# Substitutions in a minibinder against a bacterial four-helix bundle protein

Target, a bacterial four-helix bundle protein: MALIVSFRDLDVYKLAREQAWRIFTITKLFPKEERYSLTDQIRRSSRAVDALIAEAWARRRYRAAFVNKINEAMGEAMETQAWLDQAYDCRYLDREQHHELDGAWQHIGAMLNKMIDRADDFCKVSRK

Starting binder: MTPEQRREARRLARRIERRIRREGGAHPELAERWLAQLRRARRREGSGPPAVVFAAMLRAVEQHFLRQLAAAS

Predicted structure:
């Protein structure tokens, strides 16, 4: 296992940060009437994921707290997918854009699930 | 959320719960994980996202479960 000394070293953190940036960028093209609705909501949920991963890292001394924070991140990733569906239904995204973005958030969820599977590994390291 | 939307969302959630229990039998820890996520999503009923977004969140729980079940099999 590679040495992990910061939450910034986690692959899921890097991916979530990148994908939140992609949401920010693509939503610049959304109509201004969505600024305080769809755009605000999808930016909030997508940005919550990497922040919750960092919180989980800080709490790895306590396995239940670590897992709870990762589950919160899972919820925000799924909410981001739900808002992507709305963006597609509103024609703010074409089919290919929706497919690529949805797939990326699906992948983030799979990585978060793998972190839960390996929670004991993360929590044992923090106890040292 | 209207009463009809609430009934439809509850039917959807129950269908997803049944599917997780039925298909997750060989992987009970995975099933328990996704039942917990379903409960988290259901707590947002009527107090958060619009009805159509809420339903999409429930379907996303199901999709994640099915994908991870396939990977574990």
């Amino acid at each position: 296992m590679a040495l992990i000394v910061s939450f910034r070293d986690l692959d899921v953190y890097k991916l979530a940060r990148e994908q939140a940036w992609r949401i920010f960028t693509i939503t610049k093209l959304f109509p201004k009437e969505e600024r305080y609705s769809l755009t605000d909501q999808i930016r909030r949920s997508s940005r919550a994921v990497d922040a919750l991963i960092a919180e989980a890292w800080a709490r790895r001394r306590y396995r239940a707290a670590f897992v709870n924070k990762i589950n919160e991140a899972m919820g925000e990733a799924m909410e981001t997918q739900a808002w992507l569906d709305q963006a597609y239904d509103c024609r703010y995204l074409d089919r290919e854009q929706h497919h690529e973005l949805d797939g990326a958030w699906q992948h983030i969820g799979a990585m978060l699930n793998k972190m839960i599977d390996r929670a004991d590994d993360f929590c044992k390291v923090s106890r040292k | 959320m209207t009463p009809e939307q609430r009934r439809e969302a509850r039917r959807l959630a129950r269908r997803i719960e049944r599917r997780i229990r039925r298909e997750g039998g060989a992987h009970p820890e995975l099933a328990e994980r996704w039942l917990a996520q379903l409960r988290r999503a259901r707590r947002r009923e009527g107090s958060g996202p619009p009805a159509v977004v809420f339903a999409a969140m429930l379907r996303a729980v199901e999709q994640h479960f099915l994908r991870q079940l396939a990977a574990a099999s």

All structures and changes in binding described here were computed, not measured.

## 1. H64Y

H64Y caused a large loss of predicted binding relative to the starting design. His64, on binder helix 3, had lain against target Met78, Gln106 and Gly109 and hydrogen-bonded to Gln81 and Gln106. The tyrosine variant could not be placed reliably, leaving the cause unresolved.

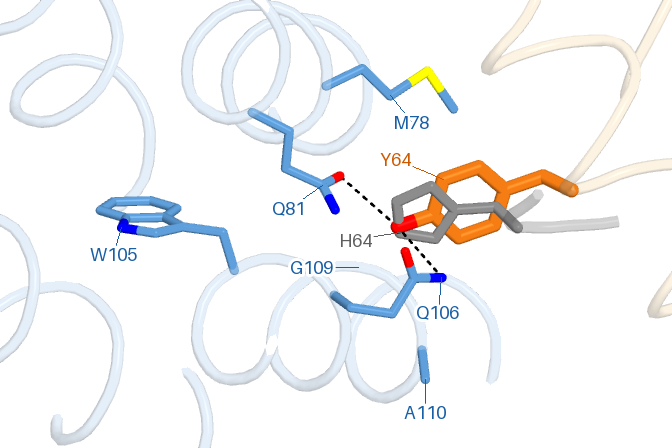
H64Y near target Met78, Gln81, Gln106 and Gly109, with the old side chain gray, the new one orange and target residues blue. In every panel, a dashed line is a polar contact in that particular model; only those that persist from model to model count as bonds in the text.

## 2. W34Y, M57F and Q68K

With W34Y, M57F and Q68K, the binder was far less likely to bind, by the model, than the starting design. Trp34 on helix 2 had covered target Met74 and Met78, while on helix 3 Met57 had touched target Glu79 and Gln68 had hydrogen-bonded to target Asn113. No dependable complex emerged, and no single substitution could be blamed.

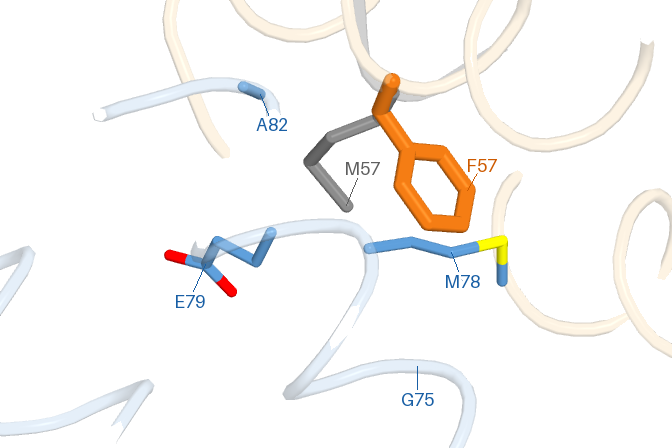
M57F overlaid on the earlier pose, near target Gly75, Met78, Glu79 and Ala82.

## 3. M57D, R67E and Q68R

Combining M57D, R67E and Q68R sharply reduced predicted binding. The original residues had contacted target Glu79, Gln106 and Asn113, respectively. Aspartate may have been repelled by Glu79, although the variant's position was uncertain and the other substitutions could have contributed.

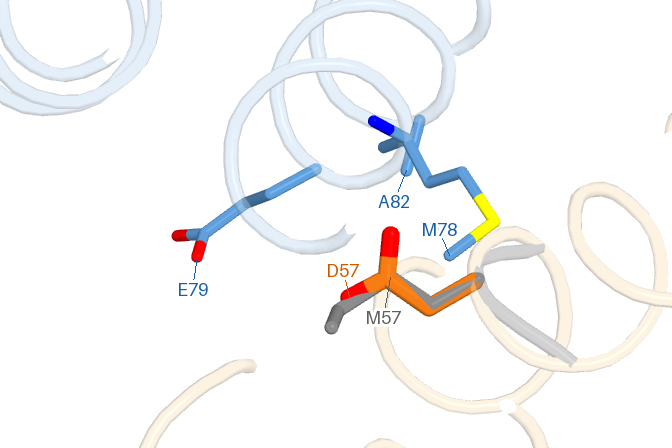
M57D overlaid on the earlier pose, near target Met78, Glu79 and Ala82.

## 4. V61A

V61A was computed to be unfavorable. Both valine and alanine touched target Met78 from helix 3, but the smaller alanine probably buried less of its nonpolar surface.

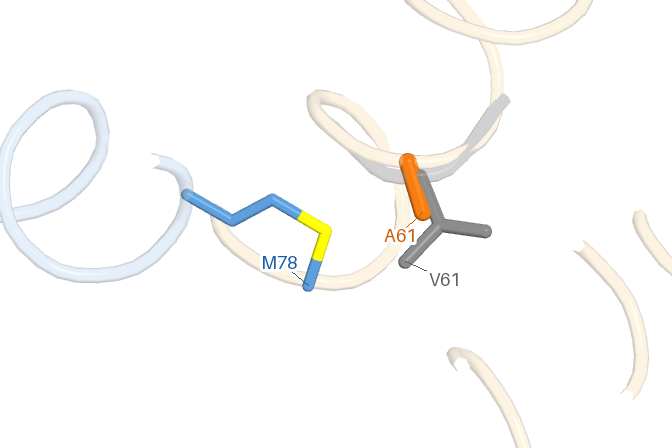
V61A beside target Met78.

## 5. L30I, Q37N and V53I

Together, L30I, Q37N and V53I produced a large predicted loss. Binder Leu30 had made no persistent target contact, Gln37 on helix 2 had hydrogen-bonded to target Asn71, including its backbone, and Val53 on helix 3 had rested against target Trp83 and Gln86. The shorter asparagine might not have reached Asn71, but no reliable structure was available to check this.

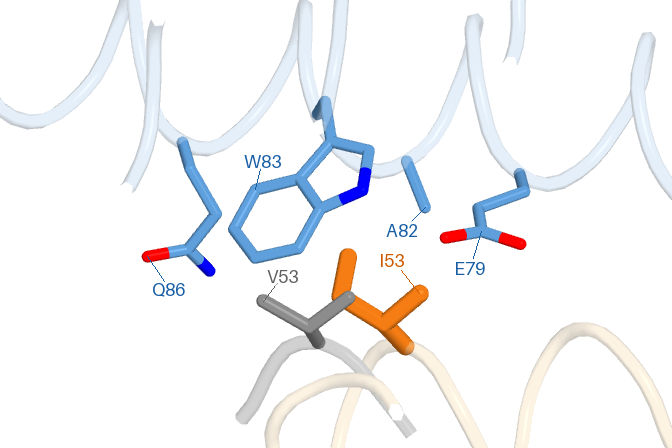
V53I near target Glu79, Ala82, Trp83 and Gln86.

## 6. V53L, A60V and H64N

V53L, A60V and H64N left predicted binding greatly reduced. They altered helix 3 where it had met target Trp83 and Gln86 (Val53), Met78 (Ala60), and the surface around Gln106 (His64). Asparagine offers less contact area than histidine, but the binding mode was too uncertain to support any one explanation.

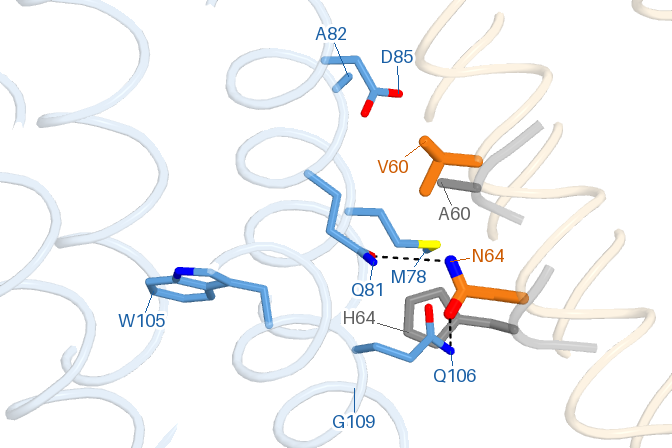
H64N and A60V near target Met78, Gln81, Gln106 and Gly109.

## 7. W34Q

W34Q alone made the binder much less likely to bind, by the model, and left it without a well-defined placement. Tryptophan had contacted target Met74 and Met78. Methionines pair well with aromatic rings, so a smaller, polar amide was probably a poor replacement.

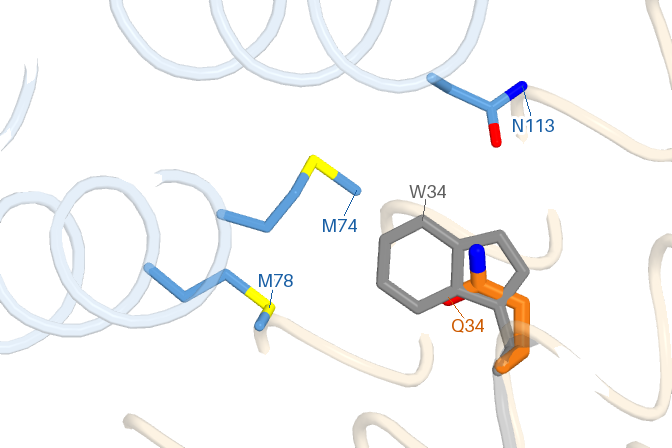
W34Q overlaid on the earlier pose, near target Met74, Met78 and Asn113.

## 8. A13Y, A60K and H64W

A13Y, A60K and H64W improved predicted binding, and all were carried forward in the best design so far. Position 13, on helix 1, made no lasting target contact before or after. Lys60 kept alanine's contact with target Met78, reached Gln81 and formed a salt bridge with Asp102.

Trp64 gave up histidine's hydrogen bonds but added target Met74 and Ala110 to its contacts with Met78, Gln106 and Gly109. Glycine and alanine leave room on a helix surface, which may have suited the broad ring. Elsewhere, binder Arg40 touched target Glu72, and binder Gln68 lost its hydrogen bond to target Asn113. This trial did not separate the substitutions' contributions.

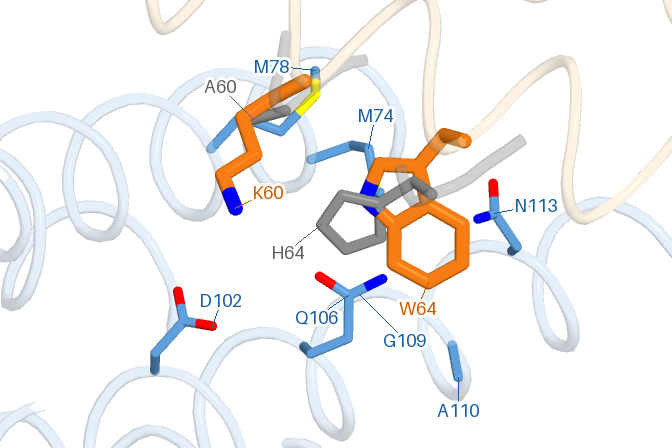
H64W and A60K near target Met74, Met78, Asp102, Gln106, Gly109 and Ala110.

## 9. R40M, R44E and M57D

R40M, R44E and M57D were computed to be highly unfavorable relative to the trial 8 design. On helix 2, Arg40 had touched target Glu72, and binder Arg44 had formed a salt bridge with target Glu79 despite lying near the target's own Arg44. Acids at binder positions 44 and 57 would both face Glu79, suggesting repulsion, though no trustworthy complex was obtained.

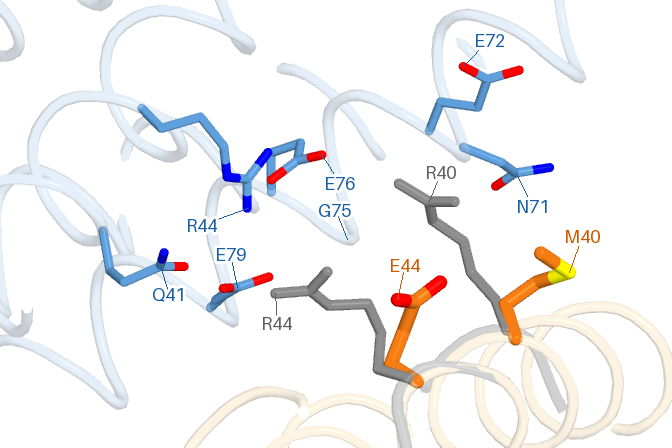
R40M and R44E overlaid on the earlier pose, near target Arg44, Glu72, Glu76 and Glu79.

## 10. R44M, M57E and R67Q

A large predicted loss followed R44M, M57E and R67Q, and the binder's placement was uncertain. Binder Arg67 had only grazed target Gln106. The likelier causes lay at target Glu79, which would lose its arginine partner and gain an acidic neighbor.

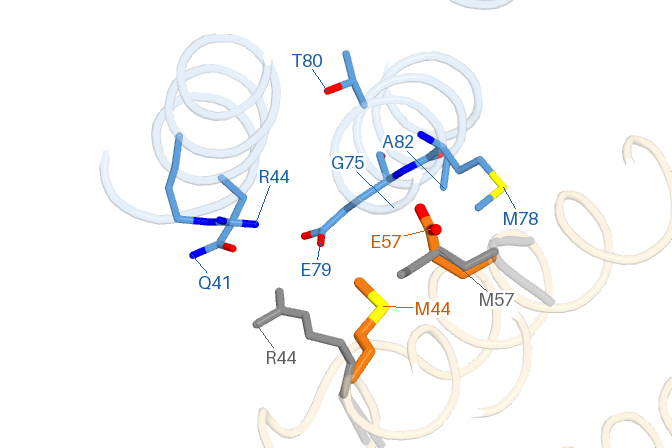
R44M and M57E overlaid on the earlier pose, near target Gln41, Arg44, Met78 and Glu79.

## 11. K60M

K60M strongly reduced predicted binding. Methionine preserved lysine's contacts with target Met78 and Gln81 but could not form the salt bridge to Asp102. Binder Arg33 and Ala56 also lost contact with target Ile116 and Ala82, respectively. Because the two side chains are similar in length, the result suggested that the positive charge mattered.

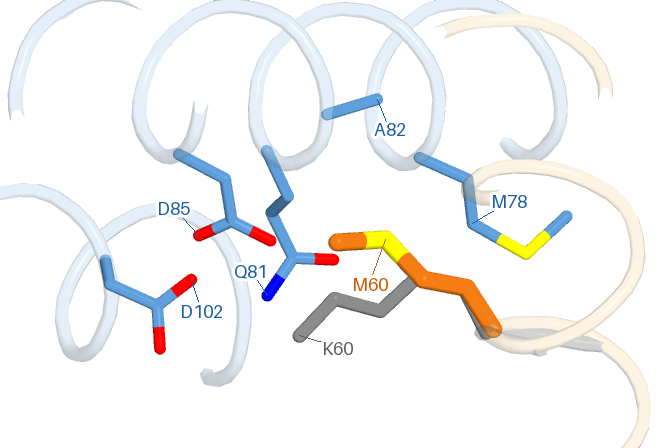
K60M near target Met78, Gln81, Asp85 and Asp102.

## 12. M57Y

With M57Y, binding became far less likely, by the model. Methionine had fitted against target Glu79, whereas the tyrosine variant had no clear binding mode. A rigid ring may be hard to accommodate there, consistent with the phenylalanine-containing variant of trial 2.

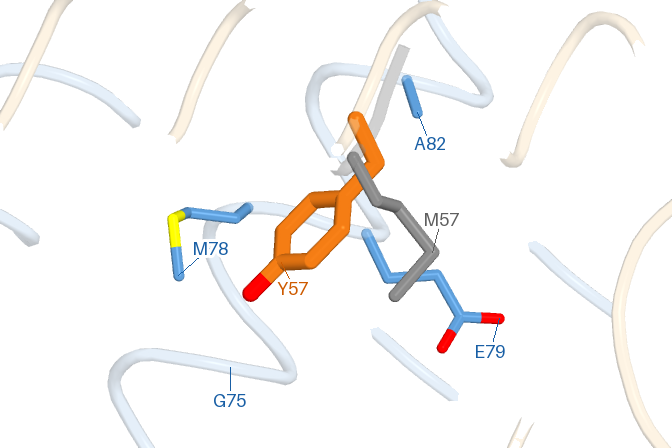
M57Y overlaid on the earlier pose, near target Gly75, Met78, Glu79 and Ala82.

## 13. A56S

A56S left predicted binding essentially unchanged and was not retained. Serine, like alanine, touched target Ala82 from helix 3, suggesting that either small side chain fitted. Binder Lys60 gained a contact with Ala82 and a salt bridge to target Asp85, without evident benefit.

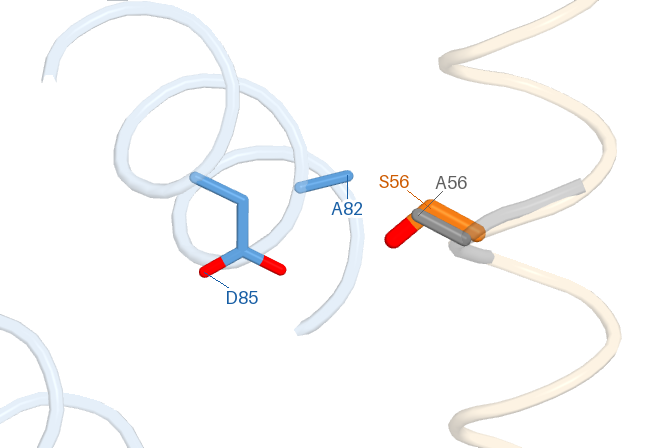
A56S beside target Ala82 and Asp85.

## 14. Q37Y

For Q37Y, the predicted loss was large. Tyrosine maintained the contacts that glutamine had made with target Met74 and Met78 in the best design so far, but lacked its hydrogen bond to the Asn71 backbone. Binder Trp34 also lost contact with target Asn113. A new salt bridge (binder Arg44 to target Glu76) and hydrogen bond (binder Arg67 to target Gln106) did not compensate. Glutamine's amide and reach appeared to suit this site.

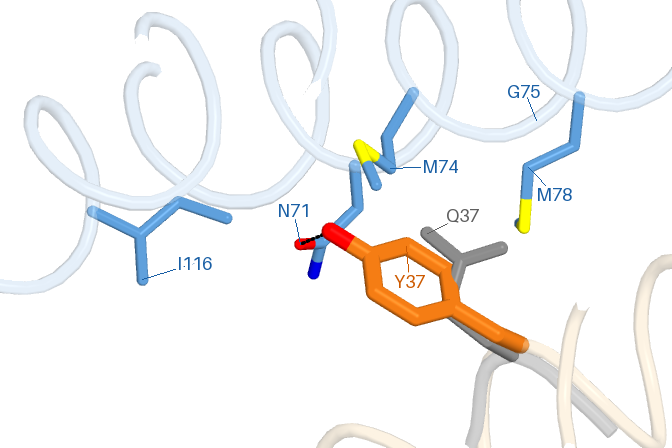
Q37Y near target Asn71, Met74, Gly75 and Met78.

## 15. R40F

R40F gave a predicted gain and was carried forward in the best design so far. Arginine had touched only target Glu72, whereas phenylalanine also lay against Gly75 and Glu76. Despite the acidic surroundings, a flat ring over the exposed glycine apparently served better than a positive charge. Binder Arg44 gained a hydrogen bond to target Gln41, and binder Gln68 regained its bond to target Asn113. Binder Trp64 exchanged contact with Met74 for Asn113, which binder Trp34 no longer touched.

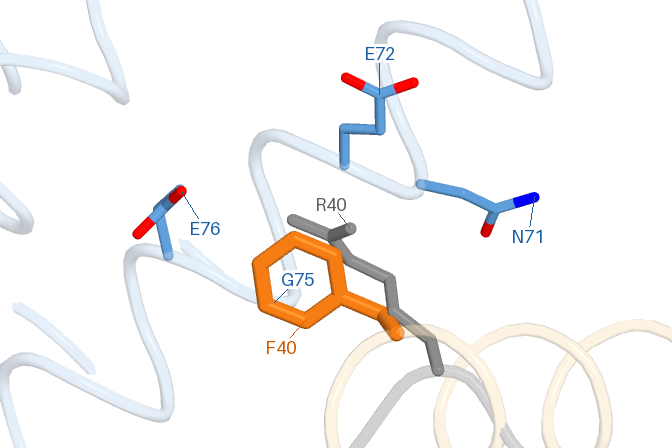
R40F near target Asn71, Glu72, Gly75 and Glu76.

## 16. R33Q, P50A and K60R

R33Q, P50A and K60R reduced predicted binding relative to the trial 15 design. On helix 2, Gln33 still touched target Ile116 but lacked arginine's hydrogen bond to Asn113 and salt bridge to Asp117. In the binder loop, Ala50 only brushed target Trp83, against which proline had rested. Arg60 paired with both target Asp85 and Asp102, where lysine in that design had paired with Asp85 alone. Target Ala82 touched binder Val53 instead of Ala56, and binder Trp64 regained target Met74. The losses at positions 33 and 50 may have outweighed the added contacts, but no substitution was tested separately.

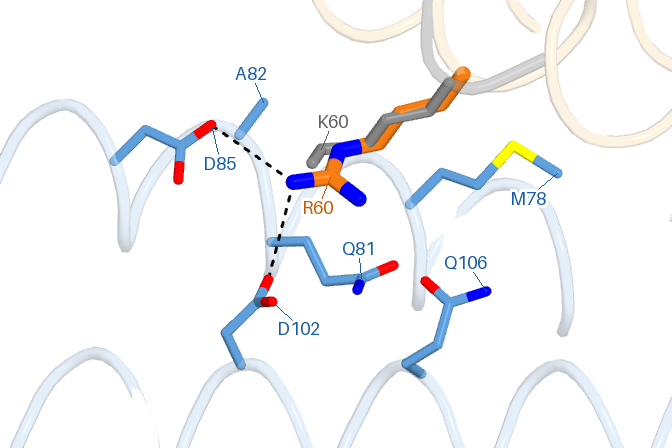
K60R near target Met78, Gln81, Asp85 and Asp102.

## Final design and target preferences

The best design overall came from trial 15. It carried A13Y, R40F, A60K and H64W, and its predicted binding was greatly improved over the start, with a confidently modelled interface.

Final binder: MTPEQRREARRLYRRIERRIRREGGAHPELAERWLAQLRFARRREGSGPPAVVFAAMLRKVEQWFLRQLAAAS

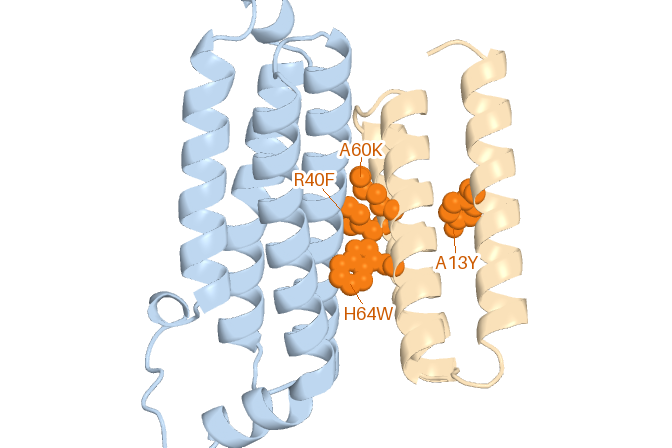
The final complex, with the target pale blue, the binder pale orange and side chains that differ from the start shown as orange spheres.

The predictions favored nonpolar coverage of target Met74 and Met78 by binder helices 2 and 3, notably through Trp34 and Val61. They also favored aromatic rings over the target's helical glycines: Phe40 at Gly75 and, with less certainty because it arrived with other substitutions, Trp64 at Gly109.

Among polar contacts, the predictions favored Gln37 bonded to target Asn71 and a positive residue at binder position 60 within reach of target Asp85 or Asp102. Binder Arg33, Arg44 and Gln68 paired with target Asp117, Glu79 and Asn113, respectively, while binder Pro50 and Val53 covered target Trp83, although none was changed alone. Binder position 56 accepted alanine or serine, and flexible, uncharged methionine remained the preferred residue at 57.

The predictions disfavored tyrosine at binder positions 37, 57 and 64, glutamine at 34, methionine at 60 and alanine at 61. Acidic residues facing target Glu79 also appeared best avoided, though that evidence came only from combined substitutions.